Researcher: The target is an IS110 family transposase from Acetobacteraceae, possibly just one domain of it.
Target sequence: MKAKHVGLDIAKSVFQAHGTDANGKSVFKCKLGRSKVSAFFAKLGPFEVVLEACGSAHYWAWVISRVGHDVRLVPPDRVKPFIKKGKKNDAVDAAAICMAATHPDTIFVPIKSEEQQGVLSLHSTRALLVKQQTMLSNALRALASEFGLIAPLGTRHLPELMIKTETSVDLSAAIKQSVMLLFEHYEKVTQSIDALEAQIRARAKSNDDARRLMSIPRCLVPCFDGVLFSREWKEA
Starting binder: DEEKKKRAEKKLKEYMNLLWEFRNNNEDDDDDDDDWYSDDERRRYRDMGENILEELEREFGEDNFDTELMKALIDAI

This is the structural model for those sequences.
Amino acid sequence: MKAKHVGLDIAKSVFQAHGTDANGKSVFKCKLGRSKVSAFFAKLGPFEVVLEACGSAHYWAWVISRVGHDVRLVPPDRVKPFIKKGKKNDAVDAAAICMAATHPDTIFVPIKSEEQQGVLSLHSTRALLVKQQTMLSNALRALASEFGLIAPLGTRHLPELMIKTETSVDLSAAIKQSVMLLFEHYEKVTQSIDALEAQIRARAKSNDDARRLMSIPRCLVPCFDGVLFSREWKEA
Amino acid sequence: DEEKKKRAEKKLKEYMNLLWEFRNNNEDDDDDDDDWYSDDERRRYRDMGENILEELEREFGEDNFDTELMKALIDAI
């Protein structure tokens, strides 16, 4: 029996591998401890290894490609129809990944580079901190308004609101402490956003400098950049 | 011959199913992958695997996928 395709179901500690031949006939299935995965694949193959594109799939695609396999990622919504009704935890079956990979309508997810994942993580982190900053700004305004202190819209007016709160003779110490704590946190979140934005801009400048060193003007087609940052996959 | 080949493949499949079902019956998954077999179980399953591997090597030779798969399975215990 000779396997050609391997579906690999990634989990926290125990991975499931399902090997099939060129005709899709099952050749093997096994469970692999996380620490054993790389060595197992290094001993066998080469295979076309298929992962569901979620969680740490891009990392494992790098690891498994490095030991000599072709790796492809399948969208989670293409795997779900092939999962037998299983236990209550909705675990992905490695056999279902194999079936999804052979379906003619399957469009594989491109494997992101480590640098692409790093850039996406910066943007995701910034988006979260911006949401937190907005929540803190709204909370500060709402709290102050309970005591008749109103600031104009705009983040530049929050320090003025803080001064009004601190200098008020009519507010209790508990209220002043609440405003102070929220404003201190707001300032920390703002500093973190600024640091992330500086890092994002530095990476963008480095990419532009690398392109200029090619000495031939290129049309920087927006769709290339849009593909890198607008990529979506459906959630399972 | 085909009958020998069928028996050897059957033993390999039965061993793969044994290892698979052992893990399914282990409800305690609070630890790393290295902890899902006790030392006694590791020795027992490796010994069983080595006996089957010797038979597979006799029937298929050492450069056959089935023998390489069996080596990889034993090492992954």
């Amino acid at each position: 029996m000779k396997a050609k395709h391997v579906g690999l179901d990634i989990a926290k500690s125990v991975f499931q591998a399902h090997g099939t031949d060129a005709n899709g006939k099952s050749v093997f299935k096994c469970k692999l401890g996380r620490s054993k995965v790389s060595a197992f694949f290094a001993k066998l193959g080469p295979f076309e290894v298929v992962l569901e594109a979620c969680g740490s799939a891009h990392y494992w695609a790098w690891v498994i490609s490095r030991v000599g396999h072709d790796v492809r990622l399948v969208p989670p919504d293409r795997v779900k129809p092939f999962i037998k009704k299983g236990k209550k935890n909705d675990a992905v079956d490695a056999a279902a990944i194999c079936m999804a990979a052979t379906h003619p309508d399957t469009i594989f997810v491109p494997i992101k580079s480590e640098e692409q994942q790093g850039v996406l993580s910066l943007h995701s982190t910034r988006a979260l901190l911006v949401k937190q900053q907005t929540m803190l700004s709204n909370a500060l305004r709402a709290l102050a308004s309970e005591f008749g202190l109103i600031a104009p819209l705009g983040t530049r007016h929050l320090p003025e609101l803080m001064i009004k709160t601190e200098t008020s003779v009519d507010l209790s110490a508990a209220i002043k402490q609440s405003v102070m704590l929220l404003f201190e946190h707001y300032e920390k979140v703002t500093q973190s956003i600024d640091a992330l934005e500086a890092q994002i801009r530095a990476r963008a400048k480095s990419n532009d400098d690398a392109r200029r060193l090619m000495s031939i003007p290129r049309c920087l087609v927006p769709c290339f950049d849009g593909v890198l940052f607008s990529r979506e996959w459906k959630e399972a | 011959d085909e009958e020998k080949k069928k028996r050897a493949e059957k033993k390999l499949k039965e061993y793969m199913n044994l290892l698979w079902e052992f893990r399914n019956n282990n409800e305690d998954d609070d630890d790393d992958d290295d902890d899902w077999y006790s030392d006694d179980e590791r020795r027992r399953y490796r010994d069983m695997g080595e006996n089957i591997l010797e038979e597979l090597e006799r029937e298929f030779g050492e450069d056959n996928f089935d023998t390489e798969l069996m080596k990889a399975l034993i090492d992954a215990i």
Structures and effects alike are computed, not measured: each effect reported here rests on how a structure prediction model scores the interface.

Researcher: The first candidate combines N24->Q and A76->S in the binder. Claim: it is a better binder than the running best, which for now is the starting design. Agree or disagree?

Modeller: Disagree; it is predicted to bind far worse, so the running best stays. N24, in the binder's first helix, hydrogen-bonds to target K31. A76, near the end of the third helix, only grazes target L32, K36 and F40. The variant's predicted complex is too uncertain to show what Q24 or S76 would touch. Both replacements are small, and the old contacts don't explain so large a drop.

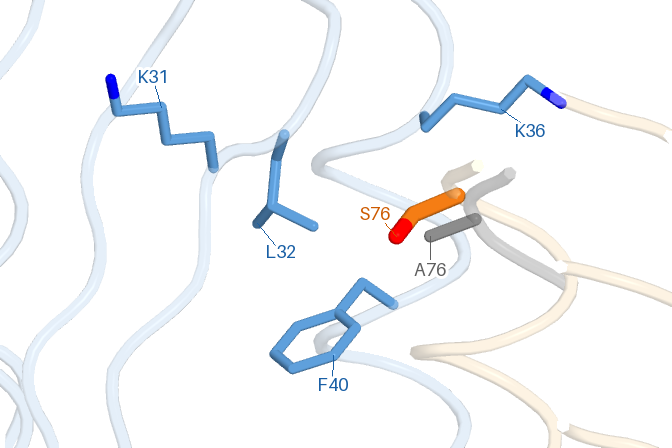
Close-up of A76->S, with the variant laid onto the earlier design's pose: old side chain gray, new one orange, and target K31, L32, K36 and F40 blue. Here and below, any dashes link polar atoms that lie close in one sampled model; the discussion ignores those that don't recur across predictions.

Researcher: What's the predicted binding outcome of D33->E, K71->E and A76->S together?

Modeller: A large reduction, so the candidate is dropped. D33 sits in the loop after helix 1, lightly touching target S13, R34 and S35. K71, in helix 3, has no steady target contact, and A76 has only its glancing ones. No reliable pose emerges for the variant. D33->E keeps its negative charge while K71->E reverses one, but these contacts can't say which replacement does the harm.

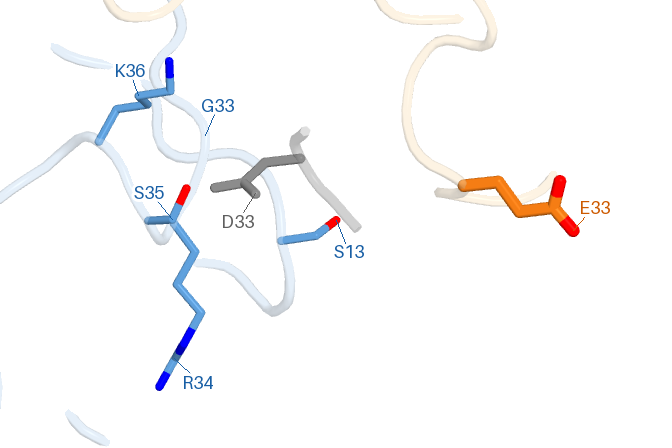
Close-up of D33->E, with the variant laid onto the earlier design's pose, near target S13, G33, R34, S35 and K36.

Researcher: Is A72->R with A76->F and I77->M a neutral change as far as binding goes?

Modeller: No, it's detrimental, and by a wide margin in the prediction; the running best holds. A72, in helix 3, nestles against target F40, K43 and L44, while A76 and the terminal I77 make only slight contact. The new complex can't be placed with confidence. One likely problem is that R72 would bring positive charge towards target K43, which is also positive, though the other two replacements may contribute.

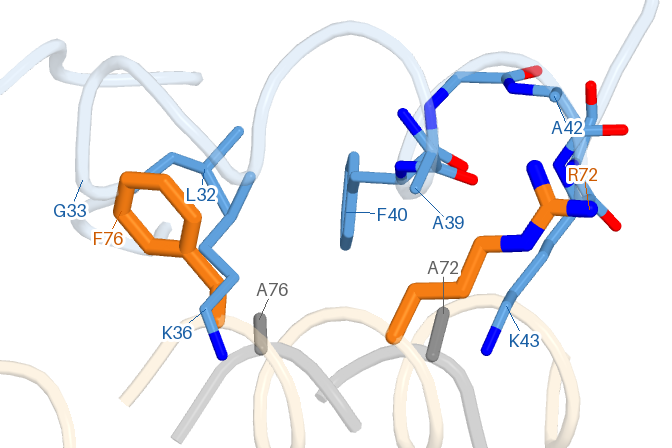
Close-up of A72->R and A76->F, with the variant laid onto the earlier design's pose, near target K36, F40, K43 and L44.

Researcher: Would you expect N17->E, W20->E and A76->G to help this binder engage the target?

Modeller: No, the three together should hinder engagement badly, so they are not kept. W20, in helix 1, lies against target Q16, K29, C30 and K31; N17, one turn earlier, just brushes K29. No dependable pose remains. Glutamate might seem suited to the target's lysines, but E20 gives up a broad aromatic surface, and that loss probably matters more. The set doesn't isolate it.

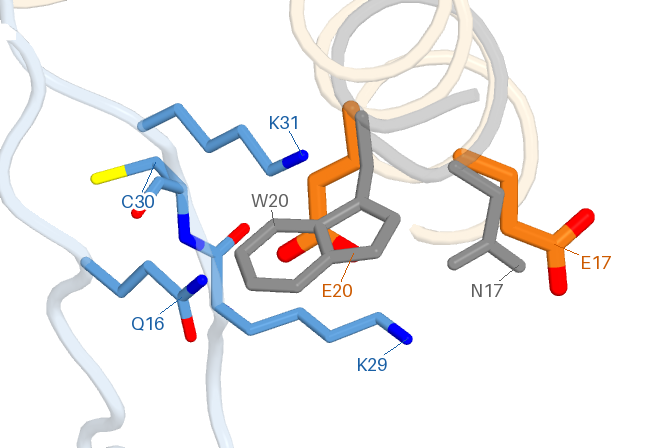
Close-up of W20->E and N17->E, with the variant laid onto the earlier design's pose, near target Q16, K29, C30 and K31.

Researcher: My colleague thinks the variant with W20->Y, L69->I and A76->W binds more poorly than the running best. Is that true?

Modeller: Yes, your colleague is right: predicted binding is far worse, and the running best is unchanged. W20 covers target Q16, K29, C30 and K31, and L69, in helix 3, rests on target F28. The variant's contacts can't be read reliably. Y20 is still aromatic but smaller than tryptophan, so it may cover less of that strand. L69->I and the bulky W76 remain equally possible causes.

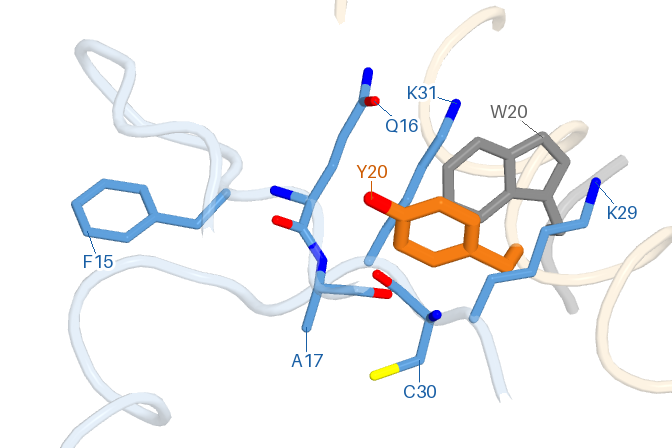
Close-up of W20->Y, with the variant laid onto the earlier design's pose, near target Q16, K29, C30 and K31.

Researcher: Next, L69->K with A76->R. Claim: this candidate is a better binder than the running best. Agree or disagree?

Modeller: Disagree; the model expects much weaker binding, and neither replacement is carried forward. L69 supplies a greasy contact to target F28, while A76 sits at the edge near L32, K36 and F40. The altered complex has no trustworthy pose. A charged lysine is a poor substitute for leucine against phenylalanine, which may be part of the trouble, but R76 arrives at the same time.

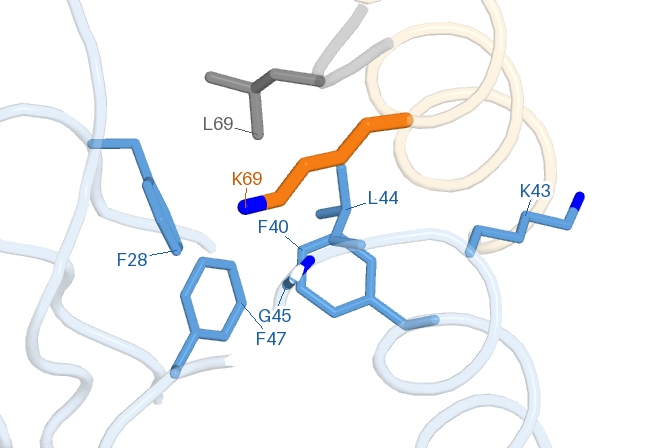
Close-up of L69->K, with the variant laid onto the earlier design's pose, near target F28, F40, K43, L44 and F47.

Researcher: What's the predicted outcome of D66->M, L69->V and L73->N, all in helix 3?

Modeller: A steep reduction, leaving the running best in place. The D66 side chain hydrogen-bonds to the backbone of target M1, L69 meets F28, and L73 meets C30. All three contacts are put at risk at once, and the prediction no longer settles on a clear pose. N73 places a polar group where a nonpolar one had been, a plausible weakness, though the separate effects can't be untangled.

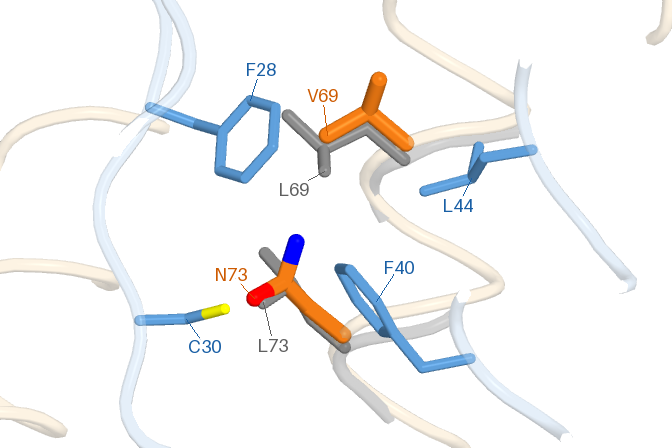
Close-up of L69->V and L73->N, with the variant laid onto the earlier design's pose, near target F28, C30, F40 and L44.

Researcher: Is F65->Y plus D66->A a neutral change as far as binding goes?

Modeller: No, it's detrimental: predicted binding falls far below the running best, which stays. F65, in helix 3, is surrounded by target M1, K2, A3, F28 and F47, with D66 bonded to M1 beside it. In the variant the binder moves to another site. Y65 now meets target Q116, L120 and L228 and hydrogen-bonds to the L228 backbone, while A66 touches W233. Tyrosine's added polar hydroxyl may fit the original pocket poorly, but D66->A could equally have loosened the pose.

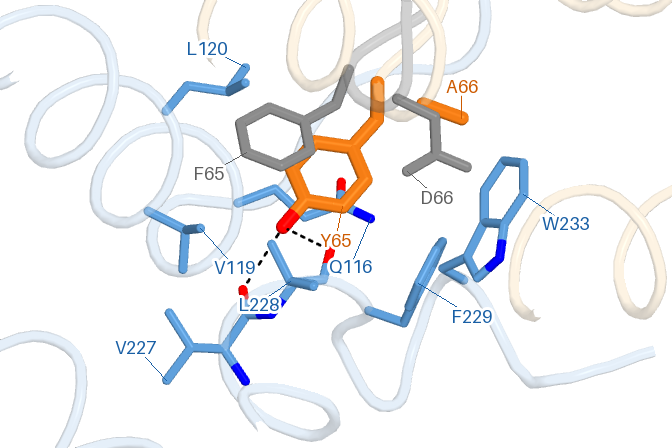
Close-up of F65->Y and D66->A, with the old binder laid onto the new pose, near target Q116, L120, L228 and W233.

Researcher: Would you expect L12->Y and F65->N to help the binder engage the target?

Modeller: No, they should hinder it strongly, and the candidate is set aside. L12, in helix 1, makes faint contact with target M1, whereas F65 fills the space among M1, K2, A3, F28 and F47. No confident arrangement survives. Asparagine is smaller and polar, so N65 probably can't replace that aromatic contact; the part played by Y12 is unknown.

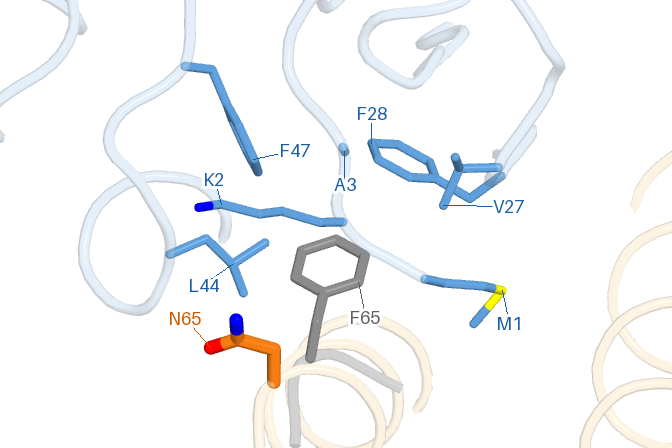
Close-up of F65->N near target M1, K2, A3, V27, F28, L44 and F47.

Researcher: My colleague thinks the variant with F65->E, E68->M and L69->W binds more poorly than the running best. I would value your opinion.

Modeller: Your colleague is right; the predicted loss is large, and the running best stands. Here the new contacts are readable. E65 only skims target M1 and K2, and M68 still lightly touches L44, now with K43. W69 gains ground, reaching M1, F28, L44 and F47 and bonding to the M1 backbone. Yet L73 loses C30 and D75 loses K43. The larger W69 apparently doesn't make up for what goes missing, including F65's aromatic contact.

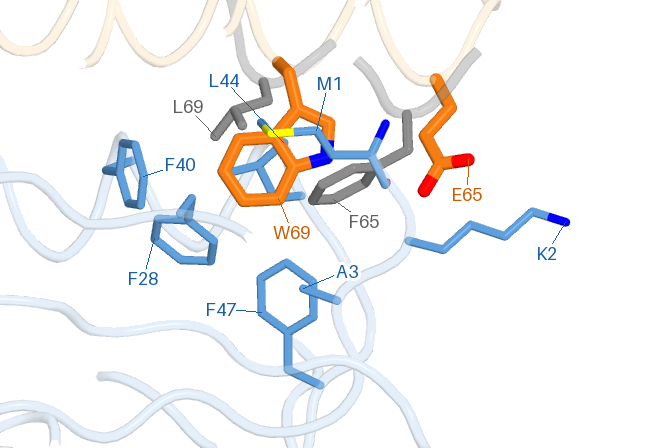
Close-up of L69->W and F65->E near target M1, K2, A3, F28, F40, L44 and F47.

Researcher: D66->N and L73->M come next. Claim: this variant is a better binder than the running best. Agree or disagree?

Modeller: Disagree; it is predicted to bind far worse and isn't kept. D66 had held the M1 backbone and L73 had rested on target C30. The binder now docks elsewhere: N66 has no steady partner, and M73 lies against target H123. N66 is similar in size to aspartate but lacks its charge, which may weaken the hold on M1. Whether that or M73 shifts the pose is unclear.

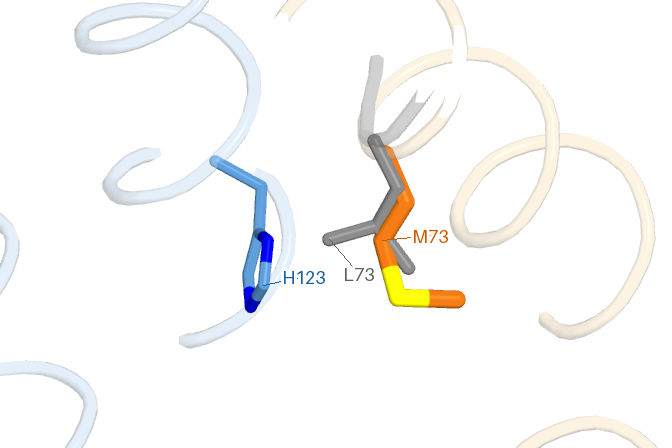
Close-up of L73->M, with the old binder laid onto the new pose, near target H123.

Researcher: What's the predicted binding outcome of E9->K with M16->D, both in helix 1?

Modeller: A severe reduction, so the running best is retained. E9 barely reaches target M1, while M16 makes a nonpolar contact with F28. The variant yields no pose worth interpreting. D16 would set a negative charge against a phenylalanine, a likely mismatch, although E9->K also reverses a charge nearby.

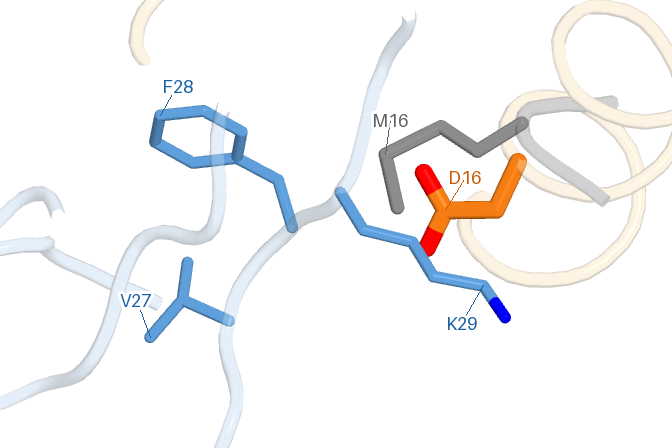
Close-up of M16->D, with the variant laid onto the earlier design's pose, near target V27, F28 and K29.

Researcher: Is N17->D with W36->F a neutral change as far as binding goes?

Modeller: No, it's detrimental, again by a large predicted margin, and the running best remains. W36, in the loop before helix 2, spans target V14, K31, L32 and G33. F36 keeps only V14 and G33, and D17 loses N17's light touch on K29. Binder D32 picks up a salt bridge to K12, evidently not enough to compensate. Phenylalanine's smaller ring system is the likelier weakness, though D17 isn't ruled out.

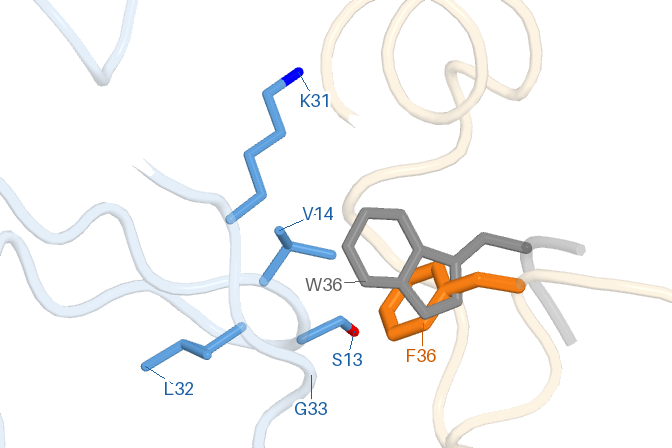
Close-up of W36->F near target S13, V14, K31, L32 and G33.

Researcher: Would you expect R23->Q and D33->E to help this binder engage the target?

Modeller: Yes, they should help: predicted binding improves clearly, and this candidate becomes the running best. Q23, in helix 1, still lies against target K31 but without arginine's positive charge. E33, in the loop, goes from D33's faint touches to firm contact with target G33 and a hydrogen bond to the R34 backbone. Elsewhere, binder E27 forms a salt bridge with K31, and L69 reaches L44. Removing the like charge beside K31 may help, but the two replacements aren't separated.

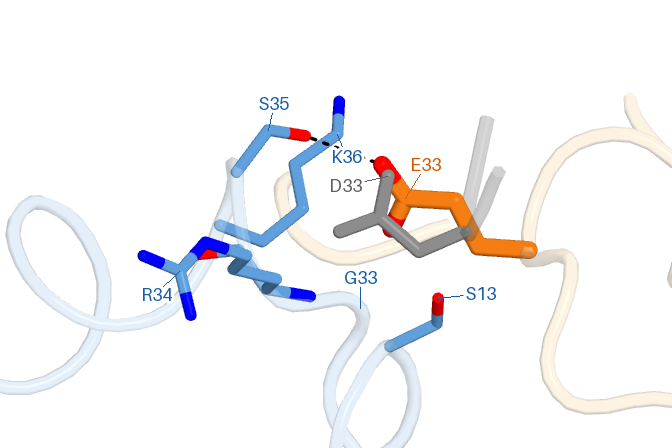
Close-up of D33->E near target S13, G33, R34, S35 and K36.

Researcher: On that new running best, my colleague thinks E27->D with E68->V binds more poorly. Is that so?

Modeller: Yes, your colleague is right: binding is predicted to be worse, though not drastically, and the running best stays. D27, in the loop after helix 1, keeps the salt bridge to target K31 but now lies close to target D90, another negative charge. V68, in helix 3, gains contact with L44, while L12 loses M1. Repulsion from D90 is one plausible cost; V68 may also play a part.

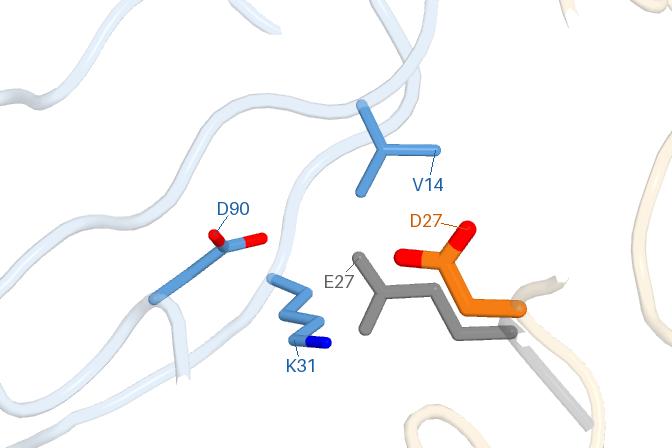
Close-up of E27->D near target V14, K31 and D90.

Researcher: Now N17->D, N24->Q and E27->A together. Claim: this variant is a better binder than the running best. Agree or disagree?

Modeller: Agree; it is predicted to bind better, and it becomes the new running best. Q24 keeps the hydrogen bond to target K31 and adds packing against it. A27 gives up its salt bridge to K31 but settles on V14, and D17 just touches K29 as N17 did. Q23 now bonds to the K31 backbone, and D29 contacts K12 while its own backbone bonds to S13. L12 and D66 both lose M1. Glutamine's longer side chain may explain the added K31 contact, but the gain belongs to the set.

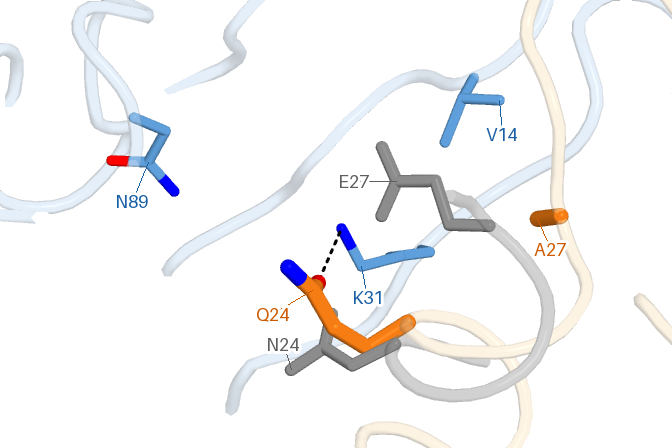
Close-up of E27->A and N24->Q near target V14, K31 and N89.

Researcher: From this running best, what's the predicted outcome of M16->P and Q23->L?

Modeller: A large reduction, so both are rejected. M16 touches target F28, and Q23 packs against K31 while bonding to its backbone. The variant has no confident pose. Proline tends to disrupt helices, and position 16 lies within one, so P16 is a reasonable suspect. L23 would also lose the hydrogen bond, and the pair can't be split.

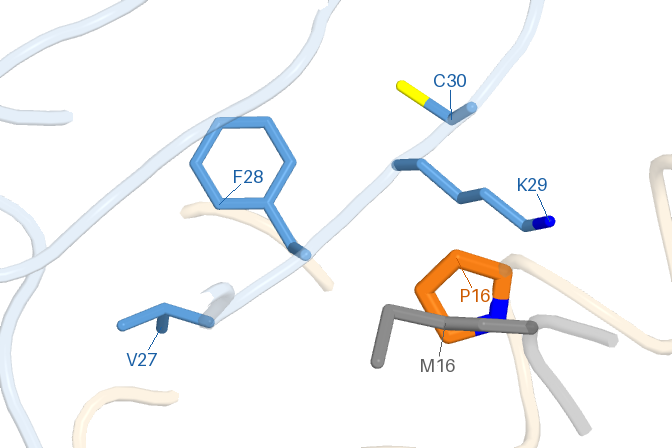
Close-up of M16->P, with the variant laid onto the earlier design's pose, near target V27, F28, K29 and C30.

Researcher: Which design ends up best overall, and what does this target want from a binder?

Modeller: The best is the one carrying R23->Q and D33->E, then N17->D, N24->Q and E27->A. It is predicted to bind far better than the starting design.
Final design: DEEKKKRAEKKLKEYMDLLWEFQQNNADDDDDEDDWYSDDERRRYRDMGENILEELEREFGEDNFDTELMKALIDAI

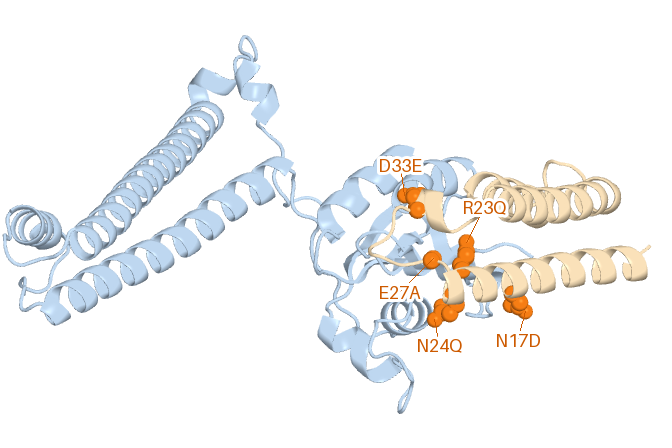
The whole final complex, with the target pale blue, the binder pale orange, and the side chains that differ from the start shown as orange spheres.

Modeller: The predictions favor nonpolar side chains facing target F28 and its neighbors: M16, F65 and L69, with L73 on C30. Every replacement tried at these positions came in a losing set, even conservative ones such as L69->I, so they are best left alone. They also favor tryptophan at 20 and 36, since smaller aromatics there appeared only in losing sets.

Around target K31, uncharged polar side chains suit positions 23 and 24, where glutamine serves in the best design. At 27, small, nonpolar alanine sits in the best design, while aspartate came with a loss. Acidic residues suit the loop and the end of helix 3: D30 pairs with target K12, E33 bonds around R34 and S35, and D75 pairs with K43.

What to avoid is charge or lost bulk at the nonpolar contacts, added positive charge near K43, and proline inside helix 1. A76 deserves caution too: every set that changed it lost badly, though its few contacts don't show why, and it was never changed alone.